# Fitting an Antibody to a Carboxymuconolactone Decarboxylase Family Protein

A protein surface that mixes charged side chains, oily patches and exposed backbone poses a chemical problem. A binder gains by covering the oily parts, but each polar group it buries gives up water and needs a new partner. The largely helical site considered here, on a carboxymuconolactone decarboxylase family protein from Hyphomicrobiales, has all of these features.

The target sequence is: MAIDLDRIPSTYLQDYHPEVGDSFKAMRQAIATGPLDYETCEYIVIASFAQAGFEEPLKIHVTRMLNRGTPIANVKHAVEVTLGATTPLFAVVRALRWIDEAVAENAKA

The starting binder is an antibody Fv with these heavy and light variable domains: VH: QVQLQQSGPELVRPGVSVKISCKGSGYTFTDYPIHWVKQSHAKSLEWIGVFYTKYDAPNYNQKFKGRATMTVDKSSSTAYMELARLTSEDSAIYYCARGTDYGRPYYSMDYWGQGTSVTVSS VL: DIVLTQSPASLAVSLGQRATISCRASESVEFWELDYLNWFQQKPGQPPKLLISAASKLQSGVPARFIGSGSGTDFSLNIHPVEEDDTAMYFCQQDTKQPLTFGGGTKLEIK

Folding the sequences together gives this model.
């Protein structure tokens, strides 16, 4: 199913409570001033969603990376590198399947 | 100083192809994608697509897929866009523009070429 | 495709006054940290010039009298005070979702 950008958590929060939504954006913008480049930061974020089992935010961020031209293989590898550290095999494979679903959904949109 | 220098004006007959060049200088060419944008006489702007120089891959607006071909020669820091089977509807100014640095979250087409006028006459 | 609707199509403003240009998106242009809505100025015979990115972030070398605001689907560009050099076409543009799309443009004239 295609990602509905009007329903992602940050968009919902911005519409519901603008002061809080603005503060969340400001916090994310501040984090982005650090030394790691945008793609590296997004790989870390996606791998963290994979480990936590957060399907919706994982797919949202994967779709954003695809629309910026990031190869799907790079996104998958970011998840794979956590195997054997904190992310067990089933969670890695589950996330890889979610990434495949996001690719298929993005191709239909 | 960042500069995108496009090839000169084209006057062509219907049914032929045109290939426009866009040479980048003053920056690391492979750190930024290159976009192509059409502007018709009605002043409307249409995105043709983007070439991801880092990944050596294009993505096309579906409206132009199959007619537009974007390529890059990294050794000369030059992007190309070829448009096939031209009609009078393709008469327009075509721009290349540098997109966002892959390492930054901000989106901008911050530097644009001077434009290439294509006139398709019968 | 995200449709951007600009209003008005043309605008005449007295020197030193305020010009307000609206851009409404058919879907949210927000993603996590930013609203991916840009503003461009285009003078005759020139390419578009980036004024504002991410709804409100002023591009280097652009005067502070250009102010972008809004979020989600509703955005505006305010120019105050308006100067003679501001006579141009103005476009909003989104890069949240491909294909990237532009508004239809607003012509600003100084009367």

All structures and binding changes described here come from computational prediction, not experiment. Residues are numbered sequentially along each chain, without an antibody numbering scheme, and binder residues are marked heavy or light. Each round mutates the parent sequence, meaning the best design so far, and is judged against it.

## Round 1. Light Glu33

The first mutation is light glutamate 33 to valine, in CDR-L1. The glutamate packs against target Arg28, and its backbone hydrogen-bonds to target Gln29.

We would expect this variant to bind more weakly than the parent, and it is dropped. The model cannot place it confidently, so its contacts are unknown. A short, branched, uncharged side chain may be a poor neighbour for the arginine.

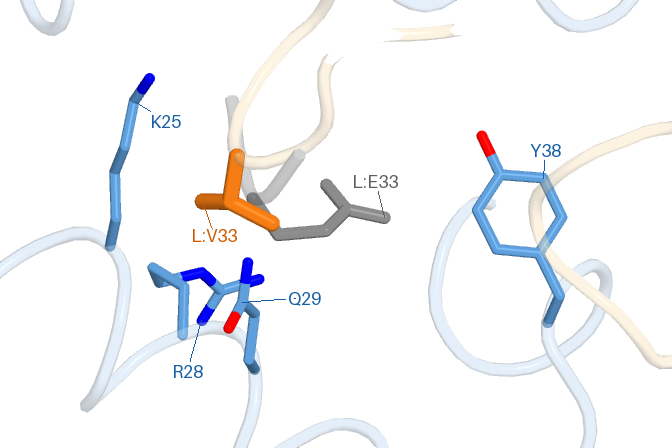
Light glutamate 33 to valine near target Lys25, Arg28, Gln29 and Tyr38, with the old side chain gray, the new one orange and target residues blue. Dashes in these pictures mark polar contacts in a single prediction; a bond that most other predictions lack is treated as absent in the text.

## Round 2. Heavy Lys54

In CDR-H2, heavy lysine 54 is mutated to arginine. The lysine forms a salt bridge with target Glu39.

The variant is predicted to bind much like the parent, which is retained. Arginine keeps the salt bridge, while elsewhere light Ser28 loses touch with target Asp6. Either positive side chain appears to satisfy Glu39.

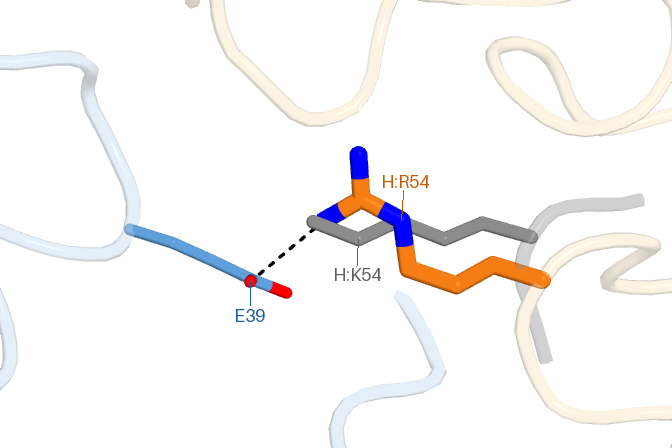
Heavy lysine 54 to arginine beside target Glu39.

## Round 3. Heavy Gly103

Next comes heavy glycine 103 to lysine, in CDR-H3. The glycine makes a backbone-to-backbone hydrogen bond with target Tyr38.

The prediction is an improvement, and this variant becomes the parent. Lysine preserves the backbone bond and adds packing against target Asp37, although light Ser28 stops packing on target Asp6. The gain probably comes from the added contact surface. Opposite charges may help too, but no salt bridge appears.

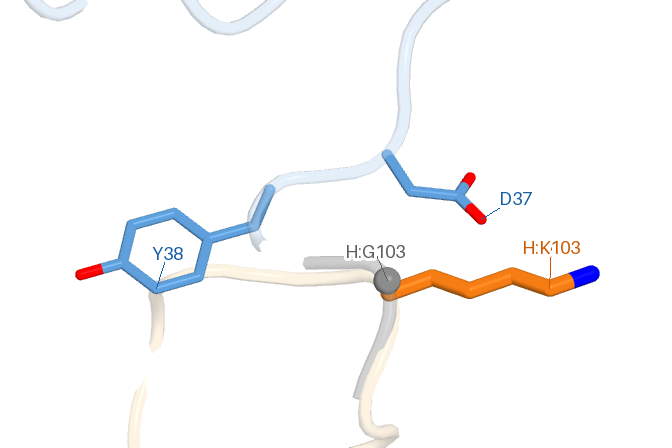
Heavy glycine 103 to lysine beside target Asp37 and Tyr38.

## Round 4. Light Asp95

This round changes light aspartate 95 to threonine, in CDR-L3. The aspartate's backbone hydrogen-bonds to target Arg64.

The mutation worsens predicted binding and is discarded. Threonine only grazes Arg64. Since the lost bond belongs to the backbone, the side chain presumably acts indirectly, by shaping the loop or supplying negative charge near the arginine.

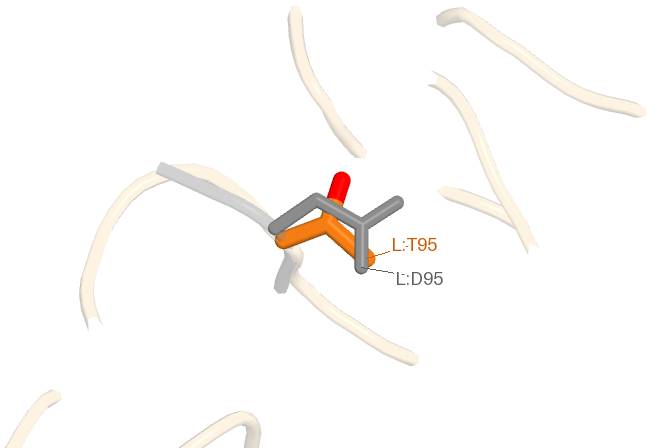
Light aspartate 95 to threonine, with no target residue near enough to draw.

## Round 5. Heavy Tyr52

The mutation is heavy tyrosine 52 to asparagine, in CDR-H2. The tyrosine hydrogen-bonds to the backbone of target Asn67 and packs against target Arg68 and Gly69.

After this change, the modelled binder holds the target about as tightly as before, and the parent stays. Asparagine bonds to the Arg68 backbone and still touches Gly69. Heavy Asn59 gains bonds to the backbone of target Leu66 and Asn67, and heavy Tyr55 shifts its packing from Gly69 to target Glu39. Meanwhile, heavy Arg104 loses its bond to Arg68 and heavy Pro105 its packing on target Tyr38. The gains and losses seem to cancel.

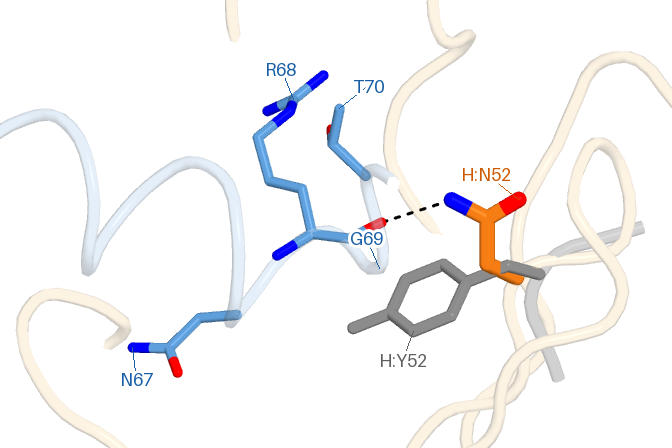
Heavy tyrosine 52 to asparagine near target Asn67, Arg68, Gly69 and Thr70.

## Round 6. Heavy Pro105

In CDR-H3, heavy proline 105 is mutated to glutamate. The proline packs against target Tyr38, and its backbone hydrogen-bonds to target Arg68.

Expected binding is weaker than the parent's, so proline remains. Glutamate keeps both interactions, and local contacts therefore do not explain the result. Farther away, light Trp32 loses target Phe24 and Val45, while light Glu30 picks up target Thr11 and light Glu33 picks up target Lys25. Proline's rigidity may help seat the whole binder.

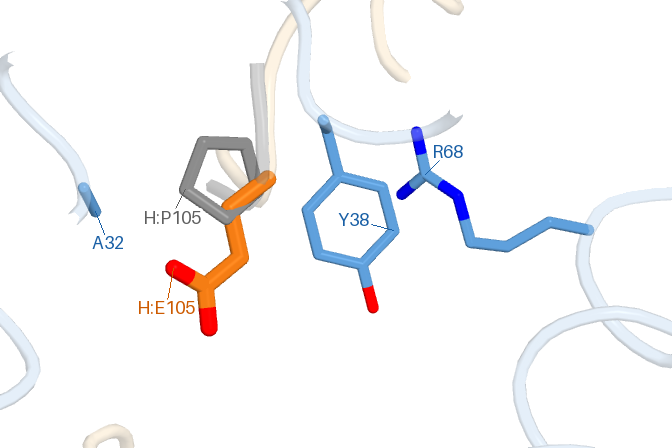
Heavy proline 105 to glutamate near target Ala32, Tyr38 and Arg68.

## Round 7. Light Glu33 and Tyr36

Two CDR-L1 mutations are made together: light glutamate 33 to glutamine and light tyrosine 36 to histidine. The glutamate contacts target Arg28 and Gln29, and the tyrosine packs against target Arg64.

This variant is predicted to bind far more loosely and is set aside. No reliable bound structure emerges, and neither mutation can be blamed alone. Both replacements tried at position 33 remove a negative charge near Arg28, which suggests, without proving, that the charge matters.

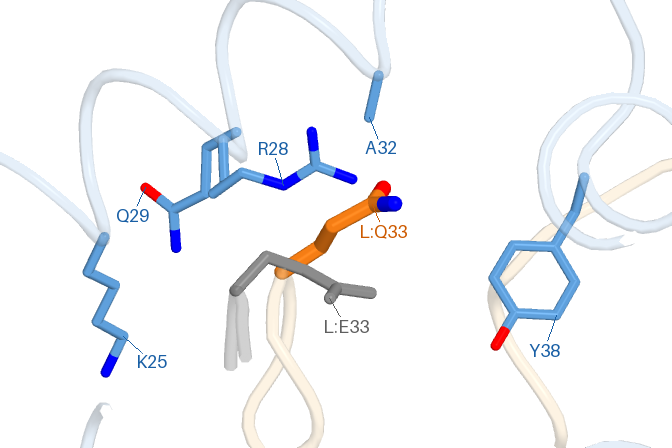
Light glutamate 33 to glutamine near target Lys25, Arg28, Gln29, Ala32 and Tyr38.

## Round 8. Heavy Ala57 and Light Thr96

This round pairs heavy alanine 57 to asparagine, in CDR-H2, with light threonine 96 to asparagine, in CDR-L3. The alanine has no steady target contact, and the threonine's backbone hydrogen-bonds to target Arg64.

The computed result is an improvement, and both mutations enter the parent. Heavy Asn57 bonds to the backbone of target Gly69. Light Asn96 keeps the backbone bond to Arg64 and adds a side-chain bond to it, while light Tyr36 stops packing there. Small amides plausibly suit these polar partners, but their separate contributions are unknown.

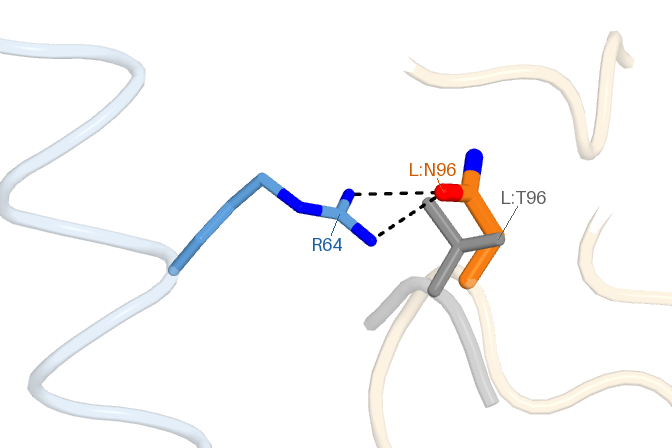
Light threonine 96 to asparagine beside target Arg64.

## Round 9. Heavy Tyr52

Here the mutation is heavy tyrosine 52 to phenylalanine. The tyrosine still bonds to the backbone of target Asn67 and packs against target Arg68 and Gly69.

The mutation makes the binder bind better in the model, and it is carried forward. Phenylalanine gives up the hydrogen bond but packs against Asn67, Arg68 and Gly69, and light Trp32 gains contact with target Phe49. The hydroxyl may not repay the cost of taking it out of water. Asparagine's neutral result in round 5 suggests that polar contacts can replace the ring, but without net benefit.

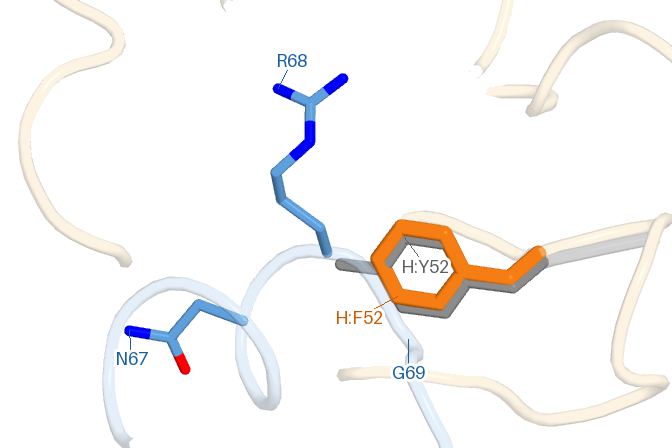
Heavy tyrosine 52 to phenylalanine beside target Asn67, Arg68 and Gly69.

## Round 10. Light Asp35

In CDR-L1, light aspartate 35 is mutated to glutamine. The aspartate forms a salt bridge with target Lys25.

The variant's predicted hold on the target is looser than the parent's, and it is dropped. Glutamine hardly reaches Lys25, and light Glu30 loses its packing on target Gln14. A neutral amide cannot reproduce the ion pair, which is the likely cause.

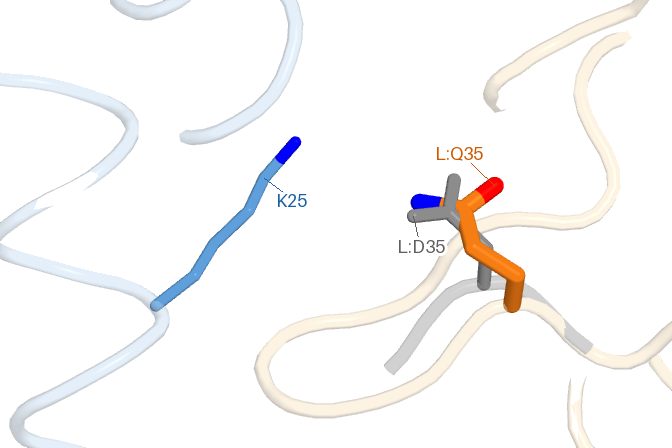
Light aspartate 35 to glutamine near target Lys25.

## Round 11. Heavy Asp31

The next mutation is heavy aspartate 31 to asparagine, in CDR-H1. The aspartate makes no lasting contact with the target.

We would expect binding on par with the parent's, and the parent is kept. Asparagine makes no lasting contact either, so this position probably lies too far from the target for its charge to matter.

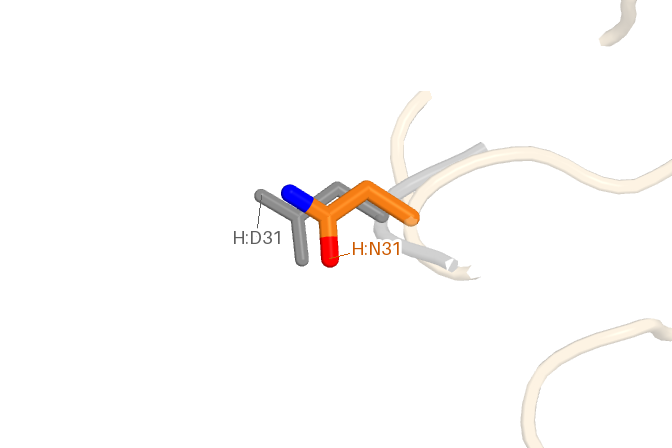
Heavy aspartate 31 to asparagine, with no target residue near enough to draw.

## Round 12. Heavy Arg104, Tyr106 and Tyr107

Three CDR-H3 mutations come together: heavy arginine 104 to leucine, heavy tyrosine 106 to serine and heavy tyrosine 107 to leucine. All three positions meet target Arg68, with Arg104 bonding through its backbone, Tyr106 brushing it and Tyr107 packing against it.

The variant is predicted to bind more tightly and becomes the parent. Each replacement keeps its predecessor's contact, and heavy Tyr102 gains a backbone hydrogen bond to Arg68. Removing a positive charge near Arg68 may ease repulsion, and smaller side chains may let the loop settle. No single mutation can be credited.

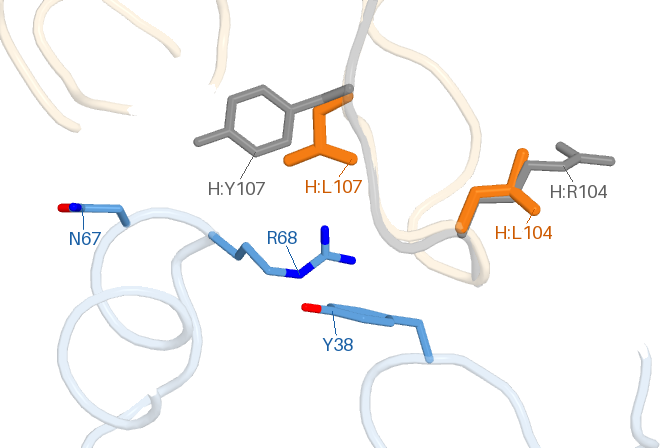
Heavy arginine 104 to leucine and heavy tyrosine 107 to leucine near target Tyr38, Asn67 and Arg68.

## Round 13. Light Phe31

This round changes light phenylalanine 31 to proline, in CDR-L1. The phenylalanine packs against target Ile8, Ile60, His61 and Arg64.

The prediction is a large setback, and the mutation is discarded. Proline only skims Ile60 and Arg64. Light Trp32 loses target Phe24 and Val45, and light Glu33 stops packing on target Gln29, although light Leu34 now touches Gln29 and light Tyr36 touches Arg64. Proline probably leaves the hydrophobic patch uncovered and may also distort the loop.

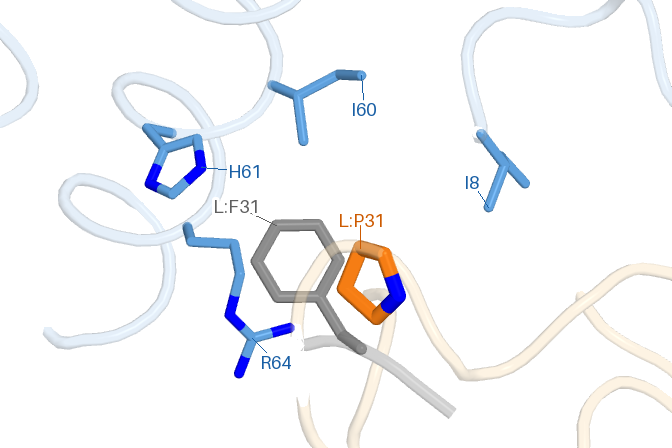
Light phenylalanine 31 to proline near target Ile8, Ile60, His61 and Arg64.

## Round 14. Light Phe31

The mutation here is light phenylalanine 31 to glutamate, again replacing the ring that rests on target Ile8, Ile60, His61 and Arg64.

Predicted binding is far worse, so phenylalanine stays. Glutamate touches Ile8 and forms a salt bridge with Arg64, against which light Tyr36 also packs, but Ile60 and His61 lose their contact. Both replacements point to a need for hydrophobic bulk, which a new ion pair apparently cannot make up for.

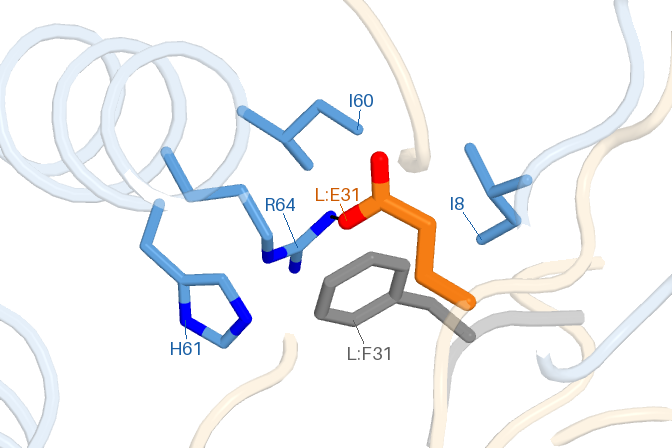
Light phenylalanine 31 to glutamate near target Ile8, Ile60, His61 and Arg64.

## The resulting design

The best design is the one from round 12, carrying heavy Phe52, Asn57, Lys103, Leu104, Ser106 and Leu107, together with light Asn96. It is predicted to bind far better than the starting antibody, with a confidently modelled interface.

Its sequence is: VH: QVQLQQSGPELVRPGVSVKISCKGSGYTFTDYPIHWVKQSHAKSLEWIGVFFTKYDNPNYNQKFKGRATMTVDKSSSTAYMELARLTSEDSAIYYCARGTDYKLPSLSMDYWGQGTSVTVSS VL: DIVLTQSPASLAVSLGQRATISCRASESVEFWELDYLNWFQQKPGQPPKLLISAASKLQSGVPARFIGSGSGTDFSLNIHPVEEDDTAMYFCQQDNKQPLTFGGGTKLEIK

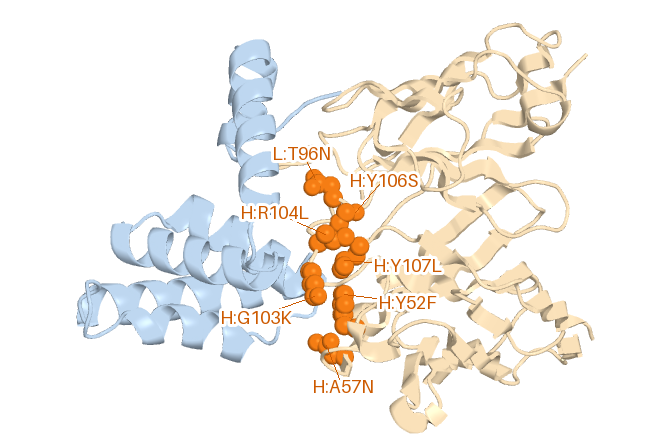
The whole final complex, with the target pale blue, the binder pale orange and side chains that differ from the start shown as orange spheres.

## What this target asks of a binder

The predictions favor an aromatic anchor in CDR-L1. Light Phe31 covers target Ile8, Ile60, His61 and Arg64, while light Trp32, never mutated here, lies against target Phe24, Arg28, Val45, Phe49 and His61. Around this anchor they favor acidic side chains, with light Asp35 facing target Lys25 and, less certainly, light Glu33 beside target Arg28. Near Arg64, they favor aspartate at light 95 and asparagine at light 96, the latter tested only alongside heavy Asn57.

On the heavy chain, the predictions favor phenylalanine at 52 against target Arg68 and Gly69, lysine or arginine at 54 for target Glu39, lysine at 103 beside target Asp37, and proline at 105 on target Tyr38. CDR-H3 holds Arg68 largely through backbone bonds, and leucine, serine and leucine at heavy 104, 106 and 107 are favored as a set.

The changes to avoid, according to the model, are removing the aromatic ring at light 31, neutralizing the light-chain acids that face the target's basic residues, and replacing heavy Pro105 with glutamate.